# Designing a minibinder for a Campylobacter BspA family protein

The target is a BspA family leucine-rich repeat surface protein from Campylobacter hyointestinalis, possibly just one domain of it. The site lies mostly in loops and mixes aromatic, aliphatic, polar and charged side chains.

Target sequence: MSYLFYEDILKNKIIRIDFSGIENWDVSNVINMRNMFCKCYTFNQPLNNWDVSNVTNMNTMFFGCYTLNQDFSNWSLNKLTNINEMFKDSFLEKKAEYMPKKSN

Starting minibinder, 74 residues: SNEIEAYVKEIAERLQAAMNILAEKMKDKDDKKFKSYQKKMKKLAKKYKKNPSSITIIDKMEDTVRKMLKIVQQ

Backbone model:
Amino acid sequence: MSYLFYEDILKNKIIRIDFSGIENWDVSNVINMRNMFCKCYTFNQPLNNWDVSNVTNMNTMFFGCYTLNQDFSNWSLNKLTNINEMFKDSFLEKKAEYMPKKSN
Amino acid sequence: SNEIEAYVKEIAERLQAAMNILAEKMKDKDDKKFKSYQKKMKKLAKKYKKNPSSITIIDKMEDTVRKMLKIVQQ
Repeated sequence: MSYLFYEDILKNKIIRIDFSGIENWDVSNVINMRNMFCKCYTFNQPLNNWDVSNVTNMNTMFFGCYTLNQDFSNWSLNKLTNINEMFKDSFLEKKAEYMPKKSN
Repeated sequence: SNEIEAYVKEIAERLQAAMNILAEKMKDKDDKKFKSYQKKMKKLAKKYKKNPSSITIIDKMEDTVRKMLKIVQQ
């Protein structure tokens, strides 16, 4: 699912702003979410019910989500999961209380 | 060509929408720097309408909205 909603100049631009229903997606088998919503400037869907326990890479997942205002603190990440710049340039960048927690 | 213009249009619309959401968070604040960035976005939108395939204009819009975000986060 890397780059699933990342801006692609080739052919499918219109669908990029409609995130309706993704909160109900079964992502329990997903391993890599790198860049998944990168530069989705208006993304603000509640994903707190996603099972992210198998994800190993969330680098830049919400990079540039300027208006993202959701609480991800119920996500319990594996301590080895990569989260580099996960929320950089997002609304949540300075709201550590809303960020996922690393498991002990 | 038409693919580039459609891409630029989509990005410009998303950036303007993001700005409007940030502006709502600032509606009860008299922040002159934030208002100056809103004025810059209005000028960039006019330039975009005259050159609807310009990646340079979209890059300036993105930079401006990112700076607005930083003010909202203060």

All structures here are computed, so every call on binding is a prediction from a modeled interface, not a measurement. Each round modifies the current lead, meaning the best design so far. At first that is the starting design, which has no reliable placement on the target.

## Round 1: A17R

A17R, in binder helix 1, is expected to make a weaker binder. A small methyl group becomes a long, positive side chain, but neither version docks convincingly, so there are no contacts to explain the drop. A17 stays.

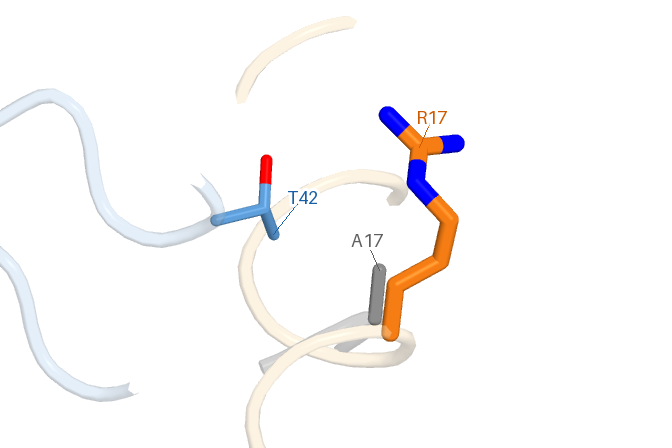
A17R near target T42, with the old side chain in gray, the new one in orange and the target in blue. The close-ups each come from a single predicted structure, whose polar contacts are dashed; the text follows the consensus of the predictions, so the two can differ.

## Round 2: R66F

With R66F in helix 3, the prediction is a weaker binder. Trading a positive charge for an aromatic ring leaves the design without a settled position, so the structural cause is unclear. The starting design remains the current lead.

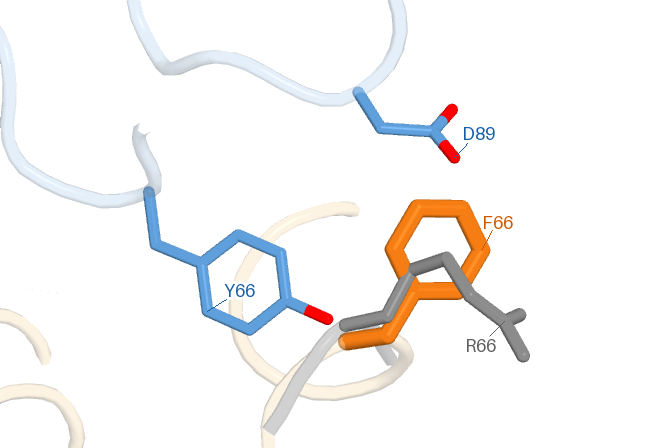
R66F with target Y66 and D89.

## Round 3: Y7A+K25R

Y7A+K25R changes helix 1 in two places and is expected to give a stronger binder. The design now has a defined pose. Binder R25 hydrogen-bonds to the backbone of target T67 and rests against target T67 and F91, while binder A7 only grazes target I9 and I14.

Arginine's flat, hydrogen-donating tip plausibly suits exposed backbone beside an aromatic ring, and removing the bulky tyrosine might ease the approach. Neither substitution is tested alone, so the credit goes to the pair. Both carry forward.

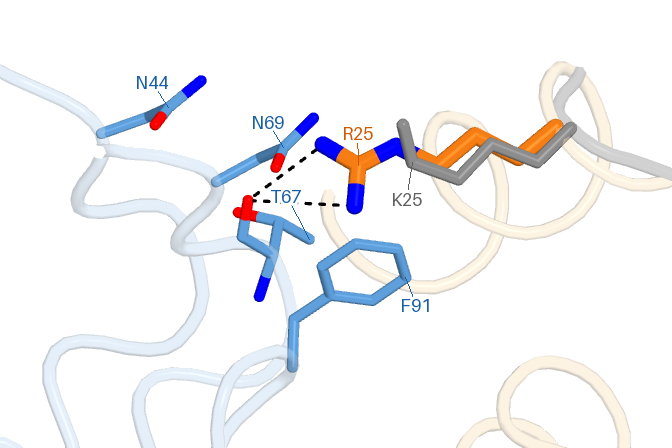
K25R with target N44, T67, N69 and F91.

## Round 4: E10I

A stronger binder is expected from E10I, in helix 1, and it becomes the current lead. Neither the glutamate nor the isoleucine holds a consistent contact with the target at this stage. Swapping a negative charge for a hydrophobic group may help indirectly, but the contacts don't show how.

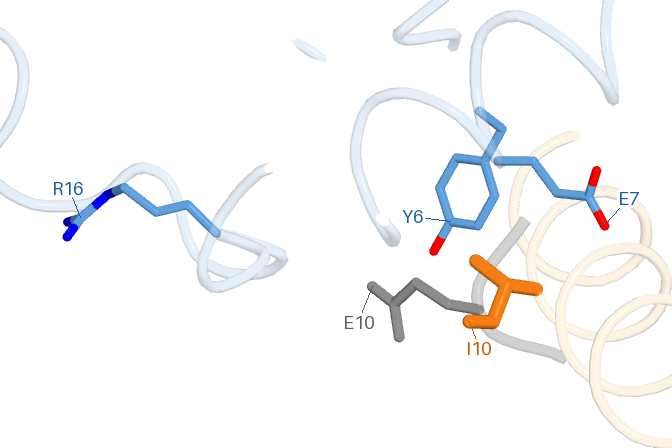
E10I with target Y6, E7 and R16.

## Round 5: R66H

The helix 3 substitution R66H yields a design predicted to bind more weakly. Like the arginine, the histidine lies against target Y66 and D89, and it adds a hydrogen bond to D89. Binder I10 and L22 also gain contact with target I15 and T67, respectively.

However, binder A18 loses its contact with target Y66, binder E62 loses its backbone hydrogen bond to that tyrosine, and binder L69 leaves target D89. The shorter side chain may shift how the helices sit, costing more than the new bond returns. R66 is retained.

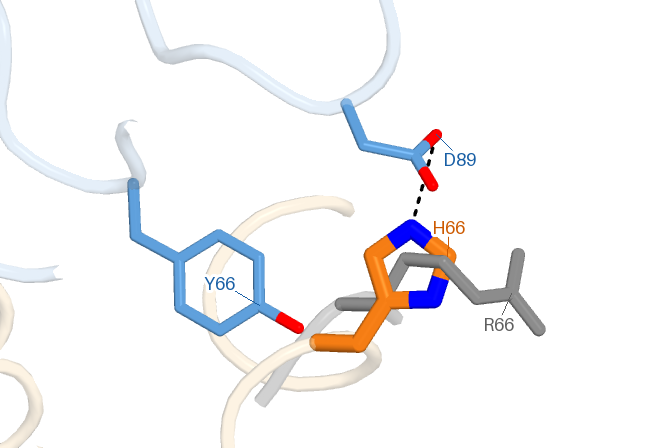
R66H beside target Y66 and D89.

## Round 6: L22D+E62N

L22D+E62N, spanning helices 1 and 3, is expected to be a much weaker binder. In the current lead, binder L22 just brushes target Y66 and F91. Binder E62 does far more: it forms a salt bridge with target K39, touches and hydrogen-bonds to target Y41, and makes a backbone hydrogen bond to target Y66.

The variant no longer docks reliably and is dropped. Neutral asparagine cannot keep the salt bridge, and aspartate brings a charge near aromatic rings, so either change could be responsible.

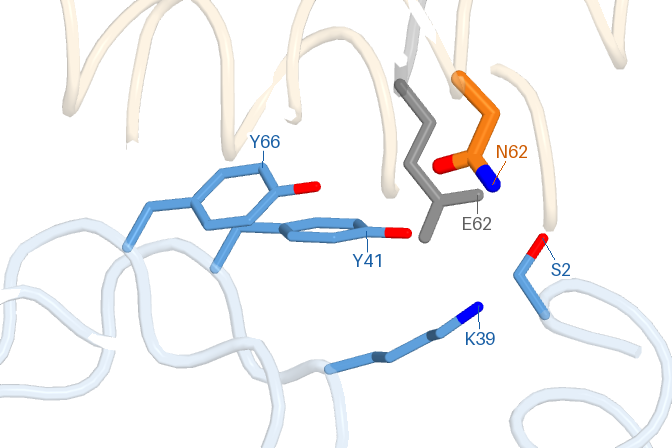
E62N laid onto the earlier design's pose, with target S2, K39, Y41 and Y66.

## Round 7: A17R

A17R returns in helix 1, this time on a docked design, and predicted binding is about the same. The alanine only skims target T42, whereas the arginine settles against it. That extra contact brings no evident benefit, so A17 stays. The contrast with round 1 shows that a substitution's effect depends on the surrounding design.

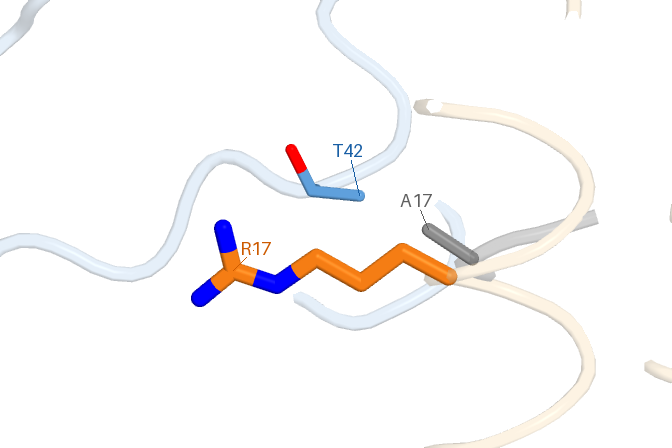
A17R next to target T42.

## Round 8: E3L

E3L, near the start of helix 1, is expected to produce a weaker binder. Neither side chain engages the target steadily. Elsewhere, binder I11 gains contact with target L10 and K13, and binder D59 gains a salt bridge to target K13.

Those gains don't explain the decline. One possibility is that glutamate helps the binder's own fold, since negative charges often stabilize the beginning of a helix. E3 is kept.

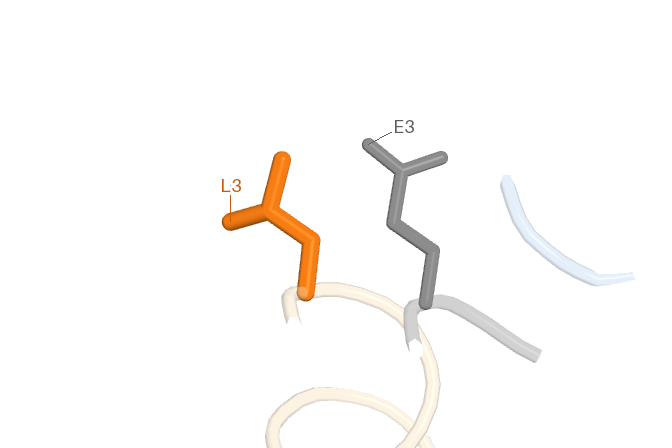
E3L, with no target residue close enough to be drawn.

## Round 9: L69E

For L69E, in helix 3, the expectation is a much weaker binder. The leucine nestles among target Y66, D89, S90 and F91, and with glutamate there the design loses its defined pose. A carboxylate is probably a poor match twice over: it is costly to bury against aromatic rings, and target D89 would repel it. L69 stays.

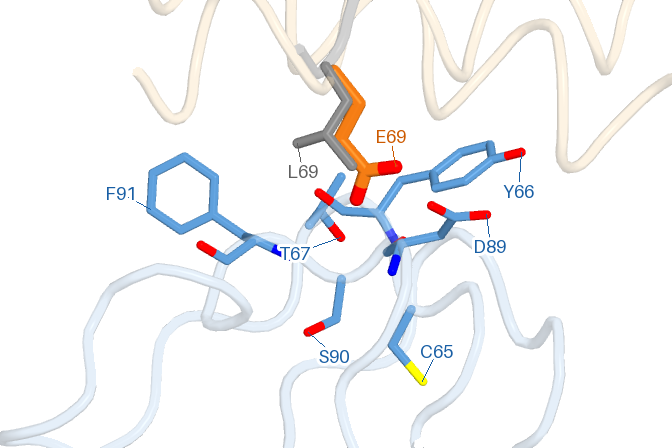
L69E laid onto the earlier design's pose, with target Y66, D89, S90 and F91 among its neighbors.

## Round 10: D59Q

The design carrying D59Q in helix 3 is expected to be a weaker binder. The aspartate makes only glancing contact with target S2, and the neutral glutamine finds no lasting partner. Binder L22 gains contact with target T67, but target Y66 loses its contact with binder A18 and its backbone hydrogen bond with binder E62.

The same losses appear in round 5, hinting that the fit around target Y66 matters. The current lead is unchanged.

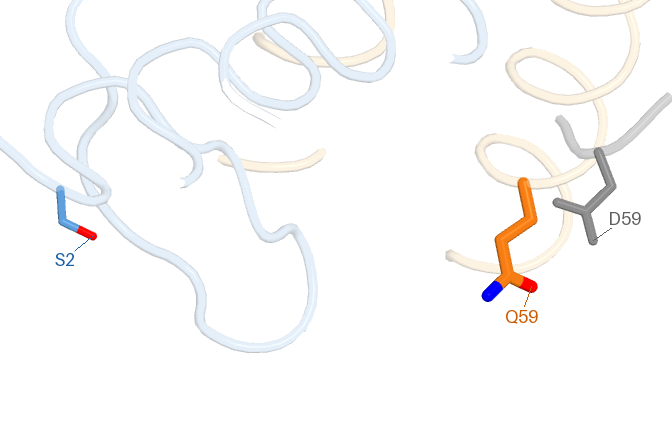
D59Q near target S2.

## Round 11: V65L+L69F

V65L+L69F enlarges two hydrophobic residues in helix 3, and a far weaker binder is predicted. Binder V65 and L69 both lean on target Y66 in the current lead, with L69 also reaching target D89, S90 and F91. The variant has no dependable placement and is discarded.

Crowding is a reasonable guess, although the two substitutions cannot be separated. Hydrophobic character alone does not seem to be enough here.

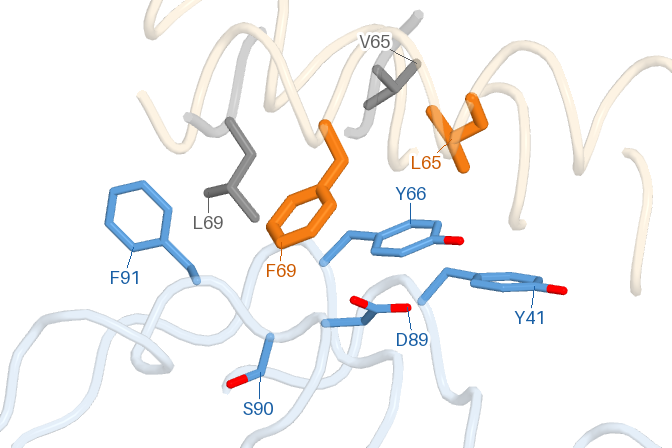
V65L+L69F with target Y41, Y66, D89, S90 and F91.

## Round 12: R25T+E62D

R25T+E62D shortens side chains in helices 1 and 3 and is expected to bind about as well as the current lead. Binder T25 gives up the arginine's contacts with target T67 and F91. Binder D62 preserves the glutamate's interactions, including the salt bridge to target K39, and adds a hydrogen bond to target Y66. Binder L15 also comes against that tyrosine.

Gains and losses may cancel, or both substitutions may be mild. Neither carries forward.

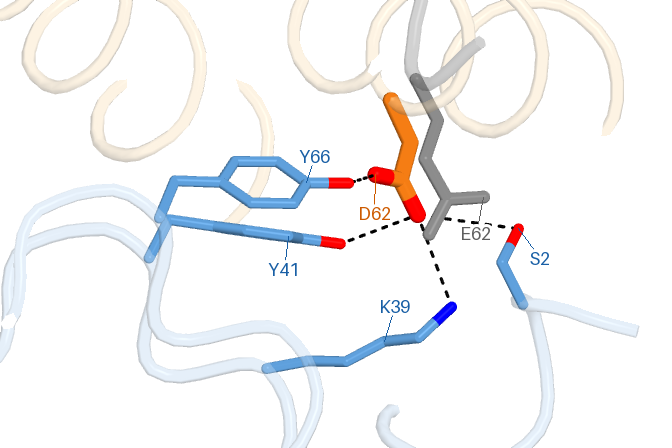
E62D with target S2, K39, Y41 and Y66.

## Round 13: R14E

R14E reverses a charge in helix 1, and the result is expected to be a stronger binder. The arginine hardly engages target I17, Y41 and T42. The glutamate forms a salt bridge with target K13, sits against target Y41 and T42, hydrogen-bonds to their backbones, and also bonds to the T42 side chain.

This loop appears to offer hydrogen-bond donors, which a carboxylate can use and arginine cannot. Binder I10 also gains contact with target I17, although binder A18 slips off target Y66. E14 joins the current lead.

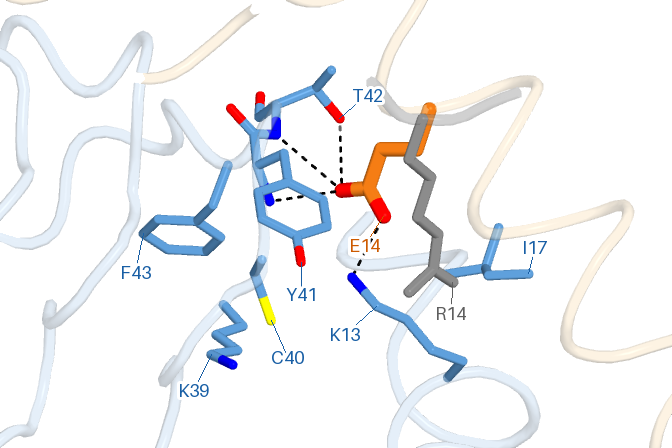
R14E with nearby target residues including K13, I17, Y41 and T42.

## Round 14: V65K

A much weaker binder is expected when V65K is introduced in helix 3. The valine rests on target Y66, whereas the lysine variant cannot be placed with confidence. A long, charged side chain probably fits badly where a compact hydrophobic one meets the ring. This agrees with the crowding suggested by round 11, and V65 stays.

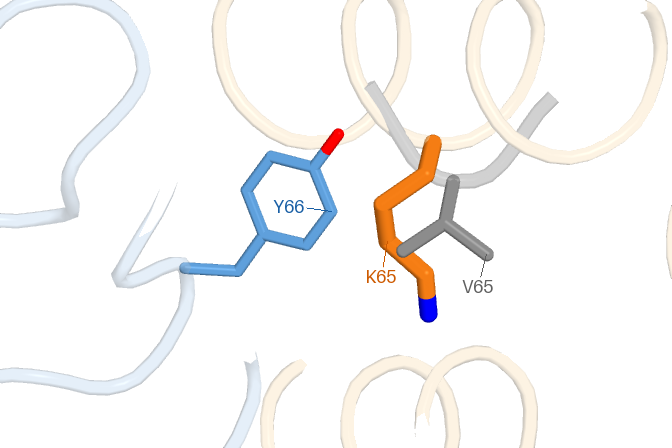
V65K beside target Y66.

## Round 15: I55T

I55T, in helix 3, is predicted to make a stronger binder and is carried forward. The isoleucine touches target Y6, while the smaller, polar threonine has no consistent target partner. Binder A18 regains target Y66, but binder E14 loses its packing against target Y41 and its hydrogen bonds to the backbones of target Y41 and T42.

The local contacts don't account for the improvement. Less bulk at position 55 may let the helices settle differently.

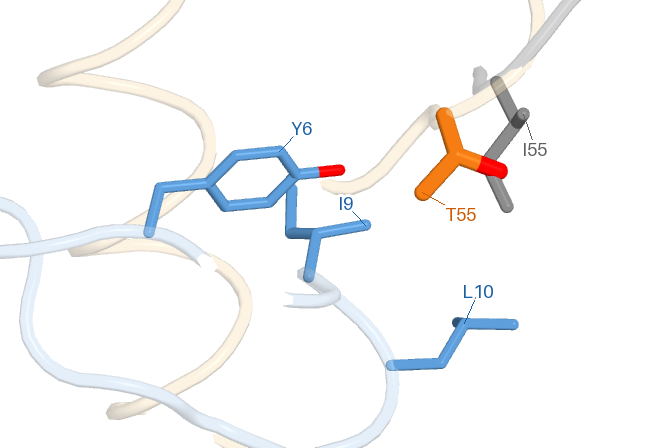
I55T with target Y6, I9 and L10.

## Round 16: E62K

With the helix 3 charge reversal E62K, the design is expected to be a far weaker binder. The glutamate's interactions with target K39, Y41 and Y66 disappear, and the lysine instead meets target E7 in a salt bridge. Binder R66 also loses target Y66, and binder Q73 loses its hydrogen bond to the backbone of target F91.

The new salt bridge apparently cannot replace the original network, and target K39 probably repels the lysine. Together with rounds 6 and 12, this points to a preference for an acid here. E62 stays.

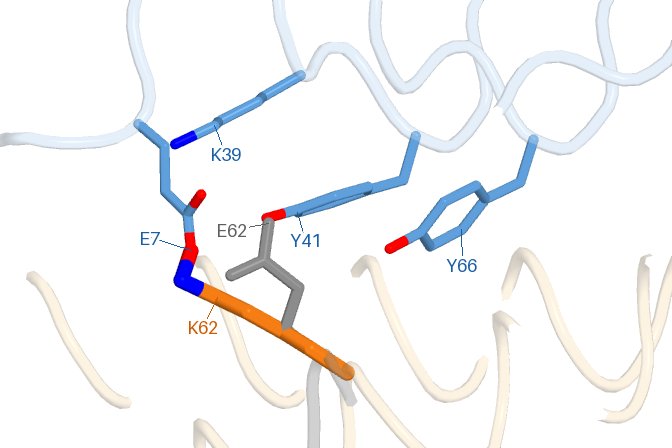
E62K with target E7, K39, Y41 and Y66.

## Round 17: L22A

L22A trims a side chain in helix 1 and is expected to leave a much weaker binder. The leucine only lightly contacts target Y66, T67 and F91, and the alanine holds none of them. Binder L15 and A18 both lose contact with target Y66.

Binder E14 trades its hydrogen bond to target T42 for one to the target Y41 backbone and a salt bridge with target K13, which binder I11 now touches too. The leucine may therefore help position helix 1 despite its faint direct contacts. L22 is kept.

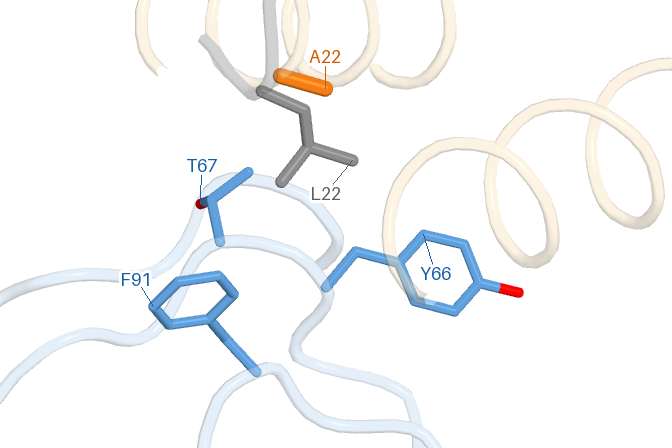
L22A with target Y66, T67 and F91.

## Round 18: E13R

Predicted binding is essentially unchanged by E13R, in helix 1. The glutamate has no regular target contact, and the arginine merely grazes target I17, while binder A7 gains contact with target Y6. Unlike neighboring position 14, this spot seems peripheral enough to accept either charge. The current lead keeps E13.

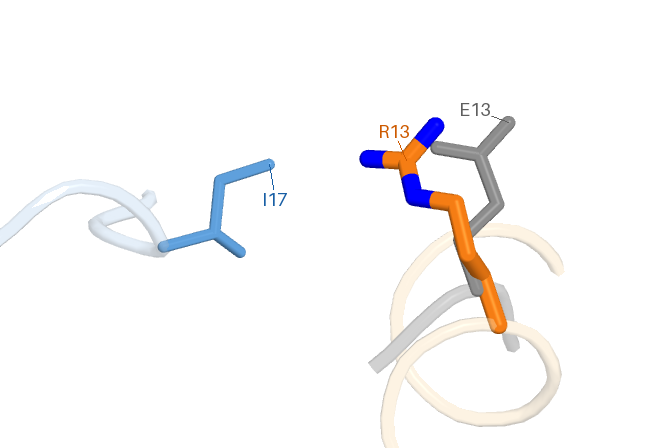
E13R near target I17.

## Round 19: V72A

V72A, near the end of helix 3, is expected to be neither a stronger nor a weaker binder. The valine lies against target F91, which the alanine scarcely reaches. Binder L22 now meets that ring more fully, and binder Q73 switches its hydrogen bond from the target F91 backbone to target E93.

Target Y66 loses its contact with binder L15 and its backbone hydrogen bond with binder E62. These shifts may roughly balance, and V72 stays.

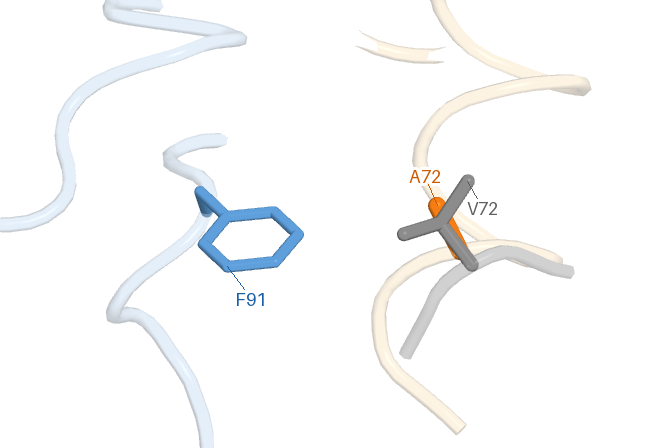
V72A beside target F91.

## The final design and what the target favors

The best design is the lead from round 15, Y7A+E10I+R14E+K25R+I55T. It has a confidently modeled interface and is expected to be a much stronger binder than the start.

Final sequence: SNEIEAAVKIIAEELQAAMNILAERMKDKDDKKFKSYQKKMKKLAKKYKKNPSSTTIIDKMEDTVRKMLKIVQQ

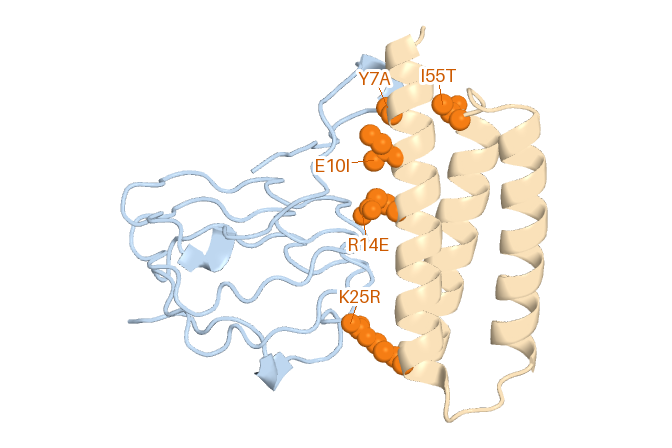
The whole final complex, with the target in pale blue, the binder in pale orange and side chains that differ from the start as orange spheres.

The predictions favor a closely fitted hydrophobic face, built from helices 1 and 3, over target Y41, Y66 and F91. Binder L15 and A18 cover the two tyrosines, compact V65 meets target Y66, and L69 spans from that ring to target F91. Leucine is also favored at binder position 22, perhaps as a support, whereas position 72 tolerates alanine. Binder I10, I11 and I21 extend the face to target I15, Y6 and T67, respectively.

Around that face, the models favor acids at binder positions 14 and 62: glutamate at 14 for target T42, and glutamate or possibly aspartate at 62 for target K39 and Y41. Arginine is the best residue tried at binder position 66, beside target Y66 and D89. Binder R25 hydrogen-bonds to the target backbone at T67, and binder Q73 does so at S90 and F91, although neither contribution is isolated.

The predictions argue against charge at binder positions 65 or 69, enlarging both together, shrinking L22, and putting a positive residue at 62. They also caution against chasing extra contacts, since several designs that gain some while loosening the fit around target Y66 are expected to bind more weakly.